Design review of a minibinder against universal stress protein UspA5

The target was universal stress protein UspA5 from Methanosarcinaceae.

Target sequence: MEGSHFKRILIATDGSENAERAASYGINLAKAADAEVDALYVISTQHAVTTRTVKSWSEGLEEYLTNKGRAAINYVEKLGKEAGLEVKPTFLKGIPADKILEYAQENNIDLIIMGTQGLTGIKKFLIGSVAEKVVRHSTVPVMVIR

Starting binder sequence: SAREEVRRAREEVRELMDLVRELAEEGLVPLKDILIVFPPPPSSGRDADEYAREAMRAFFEGGDIESYVELMEEIMEEMAEQ

Backbone model:
Amino acid sequence: MEGSHFKRILIATDGSENAERAASYGINLAKAADAEVDALYVISTQHAVTTRTVKSWSEGLEEYLTNKGRAAINYVEKLGKEAGLEVKPTFLKGIPADKILEYAQENNIDLIIMGTQGLTGIKKFLIGSVAEKVVRHSTVPVMVIR
Amino acid sequence: SAREEVRRAREEVRELMDLVRELAEEGLVPLKDILIVFPPPPSSGRDADEYAREAMRAFFEGGDIESYVELMEEIMEEMAEQ
Repeated sequence: MEGSHFKRILIATDGSENAERAASYGINLAKAADAEVDALYVISTQHAVTTRTVKSWSEGLEEYLTNKGRAAINYVEKLGKEAGLEVKPTFLKGIPADKILEYAQENNIDLIIMGTQGLTGIKKFLIGSVAEKVVRHSTVPVMVIR
Repeated sequence: SAREEVRRAREEVRELMDLVRELAEEGLVPLKDILIVFPPPPSSGRDADEYAREAMRAFFEGGDIESYVELMEEIMEEMAEQ
């Protein structure tokens, strides 16, 4: 097949309903493109920088986010299995936008797919800060689902 | 070369949009809820960050992906002729 530019697709998820829709569309796209799929959840460390909480409270939040990450990745794997695709699960810890961009570059990702969840308040700025940073700095196409 | 970068970029846009349009015909992807931001070719001289911000802002203010793709293809065609 000449000109196939999309062989490895990254679905970045935070487990939100918006991210689940993004994953569904991403799996459908990957099947049509005959592409490999990586699924990434980033356990955010930003909360530790902005709070002066006791250590046990911070550890509880991290465990909660890890459990949410497992559920989020399991959902993407389930969608992949239903479509006849194997999904490569990955968990990273750090600043979400940075880790998504770093992963995509290091793993030769051809397309990043993600939702826009994460913003509250002003409606005309319904794009999440993670998605905004990824779109602004990506060297590959980024598909954003609202 | 700059011309090869632009040609490749245009092929990527065409390939991805063809896939998305086909999926939309099958009801598997809703075009109105999707934006695809393509980074400008490295040699284009375009500020990728500013371009991405403008695309995102316009999309969330009621634009659609087909209008952005048409604009982007015009820009790339312009760059290929430089």

All structures and outcomes described here were predicted by a model, and none was measured experimentally.

Trial 1 made the binder substitutions L23M and P39G, and predicted binding was reduced. M23 still lay against target N28 and L29 but no longer reached A32, while binder L28 lost its contacts with target N28. P39 had rested on target T139, V140 and P141, whereas glycine made no lasting contact. Lost packing at either site, or a more flexible loop, could explain the decline.

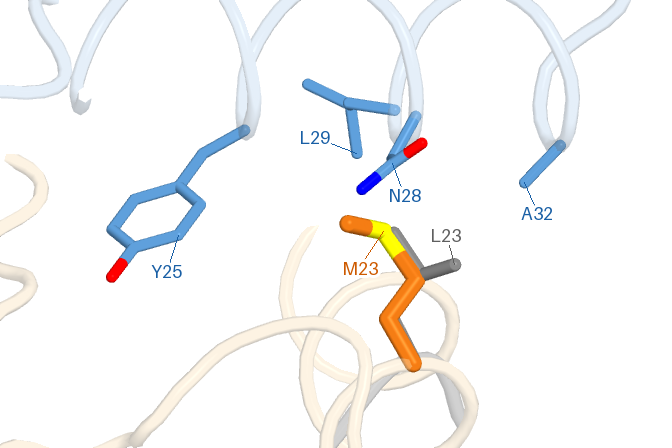
L23M is shown with target Y25, N28, L29 and A32, with the old side chain in gray, the new one in orange and target residues in blue. In every panel, a dashed line is a polar contact in that particular model; the text follows the consensus of the predictions, so the two can differ.

Trial 2 combined I36T with R53M, and predicted affinity decreased sharply. In the binder's strand, I36 had packed against target M143, which the more polar threonine only grazed. M53 removed a positive charge near target R136 but also gave up that contact. The binder shifted, and its I34 left M143 too, suggesting that the strand needed nonpolar packing there.

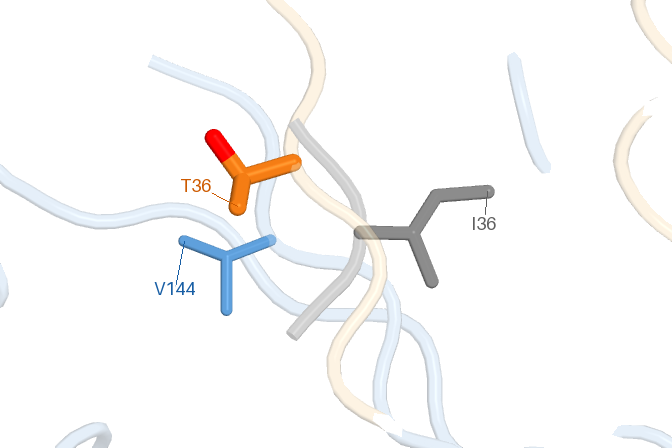
I36T is shown near target V144, with the old binder laid onto the new pose.

With L16Q and F38G in trial 3, predicted binding was greatly reduced, and the model could not place the binder reliably. L16, in the first helix, had sat against target F6, L29 and L111, and F38 had covered target P141. Putting an amide into that hydrophobic patch and removing the ring were both plausible causes.

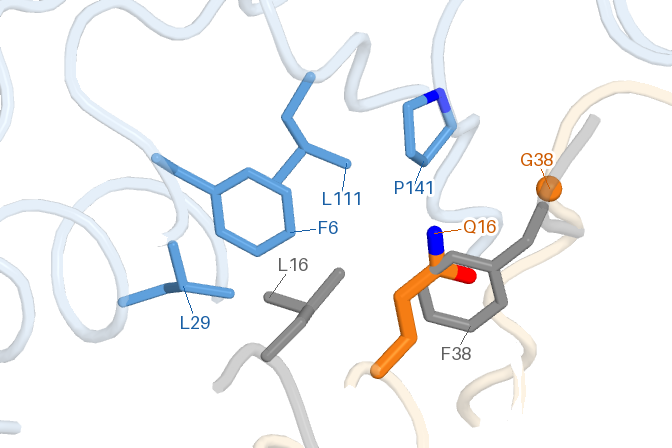
L16Q and F38G are shown with target F6, L29, L111 and P141.

Trial 4 introduced M56I and F60W in the second helix, leaving predicted binding essentially unchanged. I56 kept target I127 but lost V135, and W60 kept target L126, I127 and R146 but lost T116. The salt bridge from binder D33 to target R146 also disappeared. These contacts appeared dispensable in this combination.

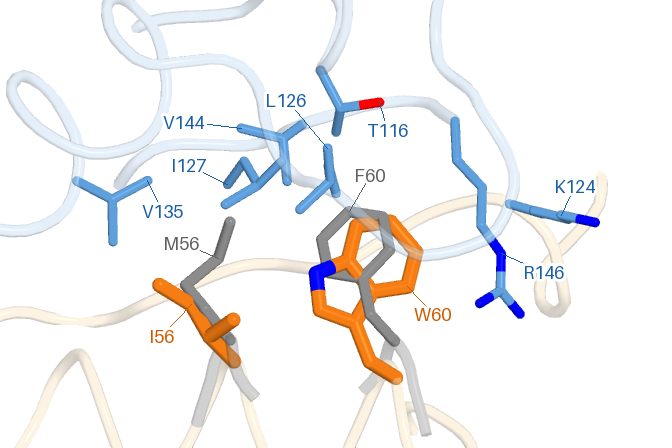
F60W and M56I are shown with target T116, K124, L126, I127, V135, V144 and R146.

In trial 5, L19I and F59W increased predicted affinity, and both entered the parent sequence. W59 preserved the backbone hydrogen bond to target R146, and its larger ring added packing against target T116 and V144, while binder F60 withdrew from T116. I19 touched only target A33, where leucine had also met L29 and A32, and binder D33 lost its salt bridge to R146. The tryptophan was the likelier source of the gain, though it was not tested alone.

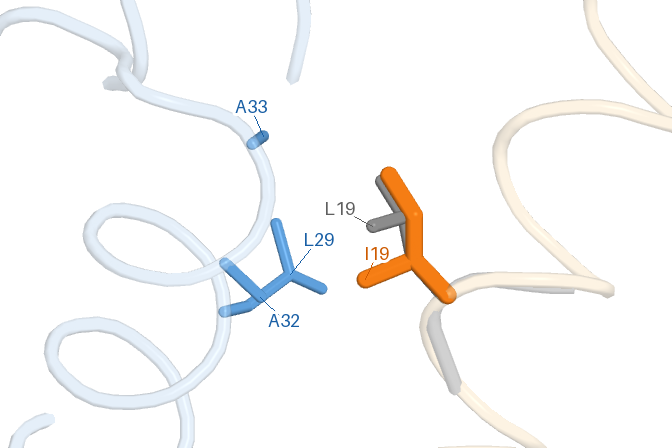
L19I is shown with target L29, A32 and A33.

Trial 6 paired P30D with F60Y, and predicted affinity stayed about level. D30 exchanged proline's packing on target Y25 for a backbone hydrogen bond. Y60 extended from target L126 to F125 and I127, hydrogen bonding to the I127 backbone. Losses elsewhere, between binder L23 and target A32 and between binder L35 and target V144, may have offset these additions. The parent sequence was kept.

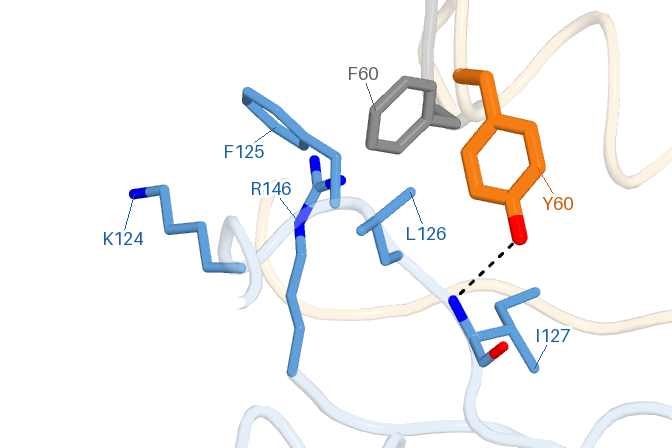
F60Y is shown with target K124, F125, L126, I127 and R146.

The modelled interface deteriorated in trial 7, which carried L28F, K32E, F38Q and R53K. Binder F28 reached target Y25 but lost the backbone hydrogen bond to target N28. Nearby, binder P30 left Y25, and binder L16 and L23 left target L29 and A32, respectively. E32 and Q38 kept their predecessors' contacts, and K53 still placed a positive charge near target R136. The bulky ring may have disturbed the neighbouring packing.

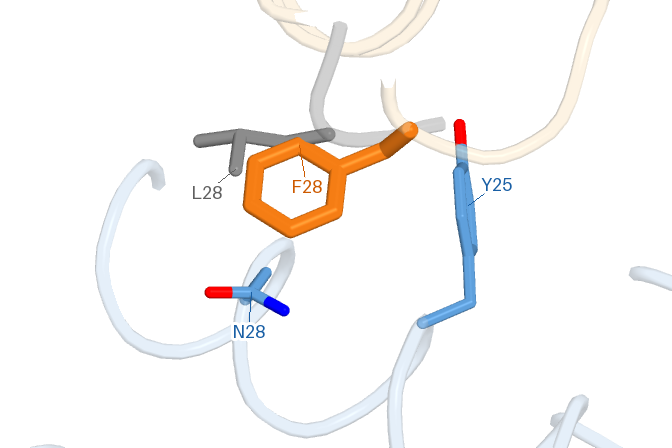
L28F is shown with target Y25 and N28.

Trial 8 brought together L28E, R53D, M56F and Y68L, with predicted binding about the same. D53 turned a likely repulsion with target R136 into a salt bridge, but E28 lost hold of target N28. F56 retained target I127, E132 and V135 while losing R136, and position 68 stayed clear of the target. Gains and losses may have cancelled, and none of these substitutions was retained.

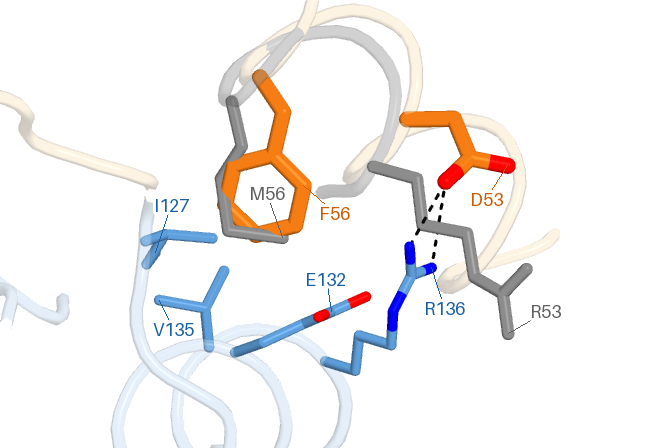
M56F and R53D are shown with target I127, E132, V135 and R136.

For E11D, K32L, I34F and A52L in trial 9, predicted affinity was much lower. The shorter D11 lost the hydrogen bond to target H5, and L32 lost the backbone hydrogen bond to target R146. F34 packed more fully on target M143 and I145, but neighbouring binder L35 stopped packing on V144. L52 kept target V135 and lost R136. Larger side chains may have unsettled the fit, although the contacts did not single out a cause.

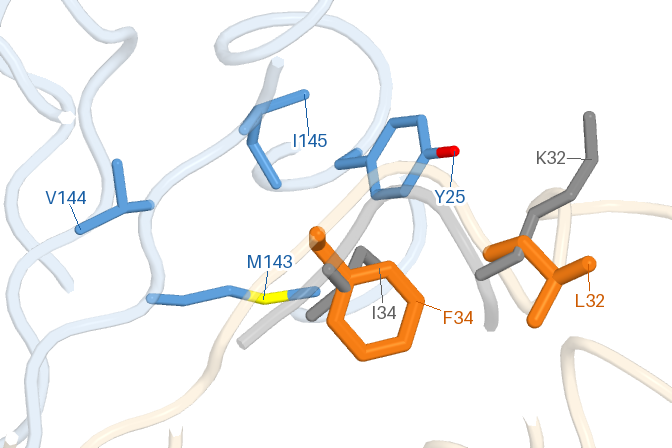
I34F and K32L are shown with target Y25, M143, V144 and I145.

Trial 10 tested D33E and F38L, and predicted affinity decreased. E33 kept the backbone pairing with target R146 and added a salt bridge to target R21 and a hydrogen bond to Y25. L38 still met target P141, while binder E12 lost target F6. The contacts did not readily explain the result, though leucine may have covered the proline less well than an aromatic ring.

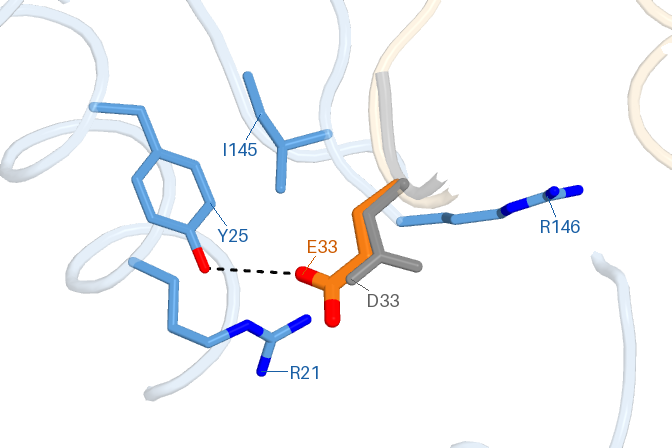
D33E is shown with target R21, Y25, I145 and R146.

K32W, V37Y, P39I and A52F, made in trial 11, reduced predicted binding. W32 and Y37 preserved the earlier contacts, and F52 added target E132 as binder M56 lost it. I39 touched target S138 in place of T139, V140 and P141, and binder E11 lost its hydrogen bond to target H5. As in trial 1, giving up the proline's fit against the target loop was a plausible cost.

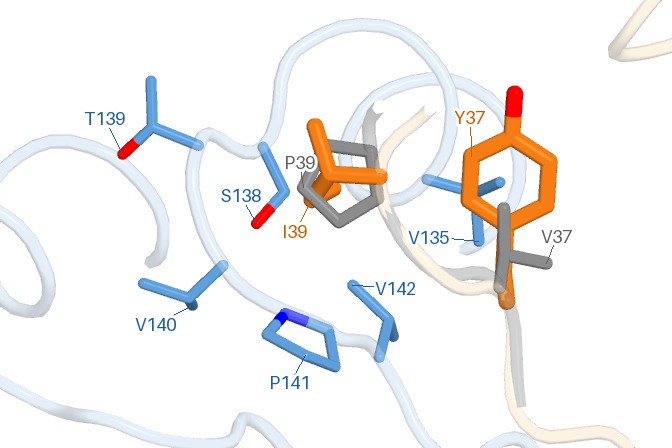
V37Y and P39I are shown with target V135, S138, T139, V140, P141 and V142.

Trial 12 made E12A, A48S, M56R and F60Y, and the modelled interface deteriorated. R56 formed a salt bridge with target E132 but lost methionine's packing on V135 and R136. S48 added a hydrogen bond to the target R136 backbone. A12 still touched target H5 and F6, although binder E11 left H5, and Y60 met only target L126. A charged group may have suited the partly hydrophobic site around position 56 poorly.

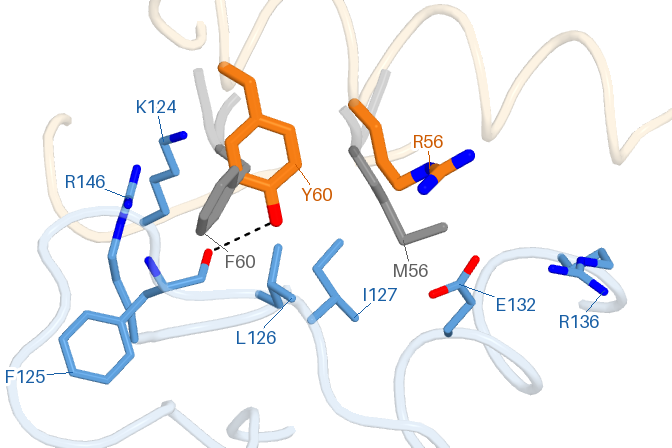
F60Y and M56R are shown with target K124, F125, L126, I127, E132, R136 and R146.

In trial 13, E11F, L23I, V29A and I36Y lowered predicted affinity substantially. I23 and A29 kept the same partners, while F11 could not maintain the hydrogen bond to target H5. Y36 left target M143 for F125 and V144, and the binder moved. Its backbone now paired with V144, previously the partner of binder L35, suggesting that the large ring had pushed the strand out of register.

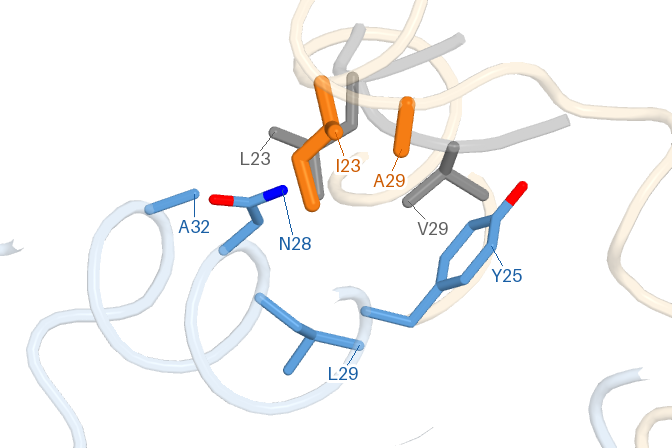
L23I and V29A are shown with target Y25, N28, L29 and A32.

Trial 14 introduced E12K and L35M, and predicted binding was effectively unchanged. K12 packed on target H5 and F6 as glutamate had, so the sign of the charge seemed to matter little. M35 kept its backbone hydrogen bond to target V144 but lost the side-chain packing, which binder M56 took up. The parent sequence stayed as it was.

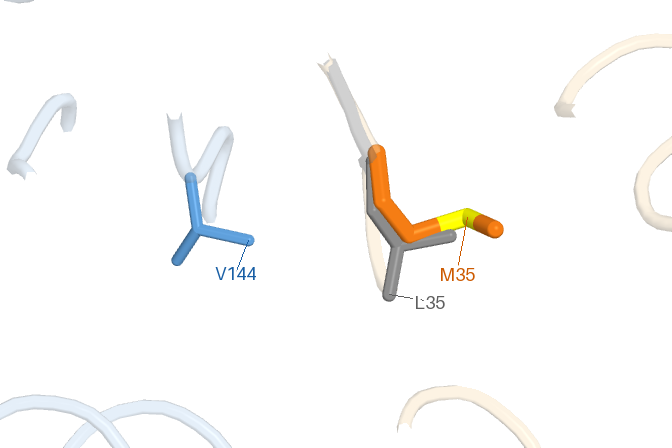
L35M is shown with target V144.

With V6L, I36V, M56L and F60E in trial 15, predicted binding was improved, and all four were carried forward. Position 6 remained away from the target. V36 kept target M143, and L56 retained target I127, E132 and V135. E60 traded packing on target L126 for F125 and a hydrogen bond to the I127 backbone, a good match for a carboxylate. That bond may have helped, but Y60 had also bonded to this backbone in trial 6 without a net gain.

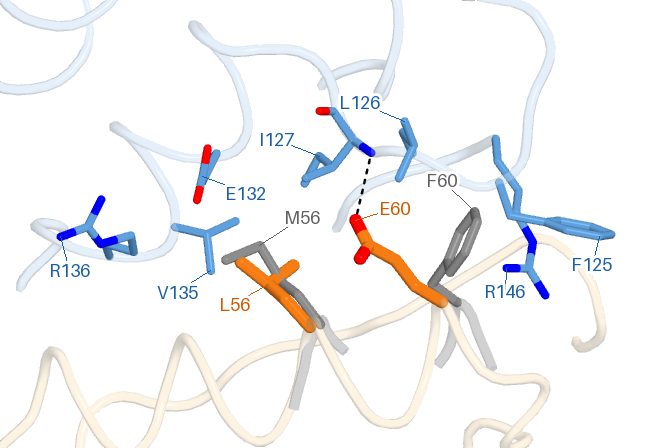
M56L and F60E are shown with target F125, L126, I127, E132, V135, R136 and R146.

Trial 16 combined E15Q, L16I, L28V and F38L, and predicted affinity fell steeply. Q15 hydrogen bonded to target H5 but lost glutamate's contacts with S4 and F6 and its bond to the H5 backbone, while binder E11 also left H5. I16 exchanged target L29 for P141, and V28 lost the backbone hydrogen bond to target N28. L38 touched target V140 and P141, but binder P39 lost T139. A weaker grip on the target's N-terminal segment probably contributed.

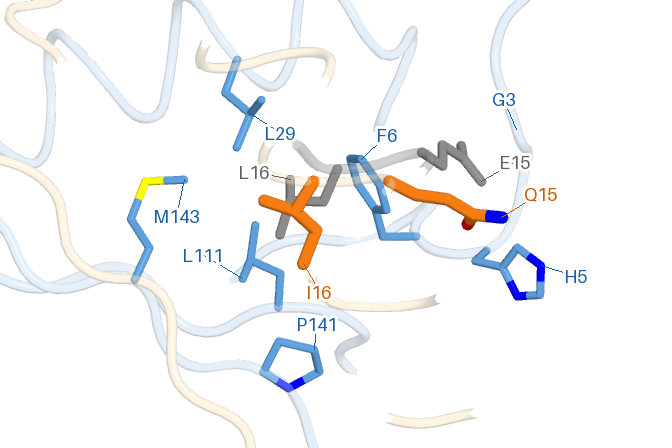
E15Q and L16I are shown with target G3, H5, F6, L29, L111, P141 and M143.

The best design came from trial 15. It carried V6L, L19I, I36V, M56L, F59W and F60E, with a confidently modelled interface and higher predicted affinity than the starting binder.

Final binder sequence: SAREELRRAREEVRELMDIVRELAEEGLVPLKDILVVFPPPPSSGRDADEYAREALRAWEEGGDIESYVELMEEIMEEMAEQ

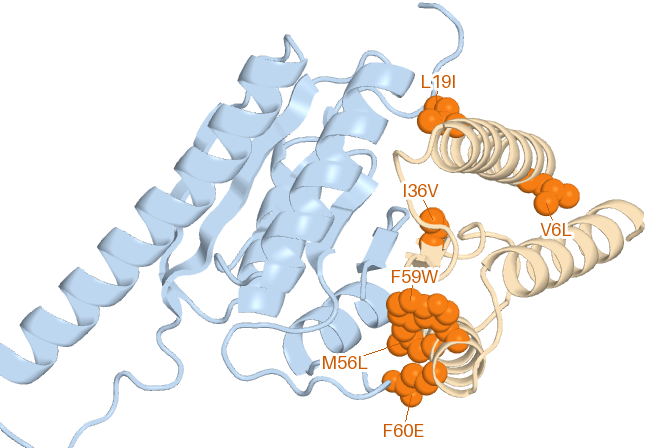
The whole final complex is shown with the target in pale blue, the binder in pale orange and side chains that differ from the start as orange spheres.

Because substitutions always came in groups, preferences at single positions remained inferences. The predictions favored a binder strand paired with the target's C-terminal strand, with the backbones of binder D33, L35 and V37 bonding to target R146, V144 and V142. Position 36 suited valine or isoleucine against target M143, while threonine and tyrosine both accompanied a shifted binder. F38 and P39 covered the target loop around P141, and every trial that replaced either had lower predicted affinity.

In the binder's first helix, the predictions favored glutamates at 11 and 15 against target S4 and H5, leucine at 16 against target F6, L29 and L111, and aliphatic side chains at 19 and 23 along the target helix. In the second, they favored a small residue at 52, a hydrophobic one at 56 against target I127 and V135, and tryptophan at 59 against target T116, V144 and R146. Position 60 accepted an aromatic ring or a glutamate bonding to the target I127 backbone. The predictions argued against polar groups at 16 and 36, arginine at 56 and extra bulk at 36 and 52, and added salt bridges never came with a net gain.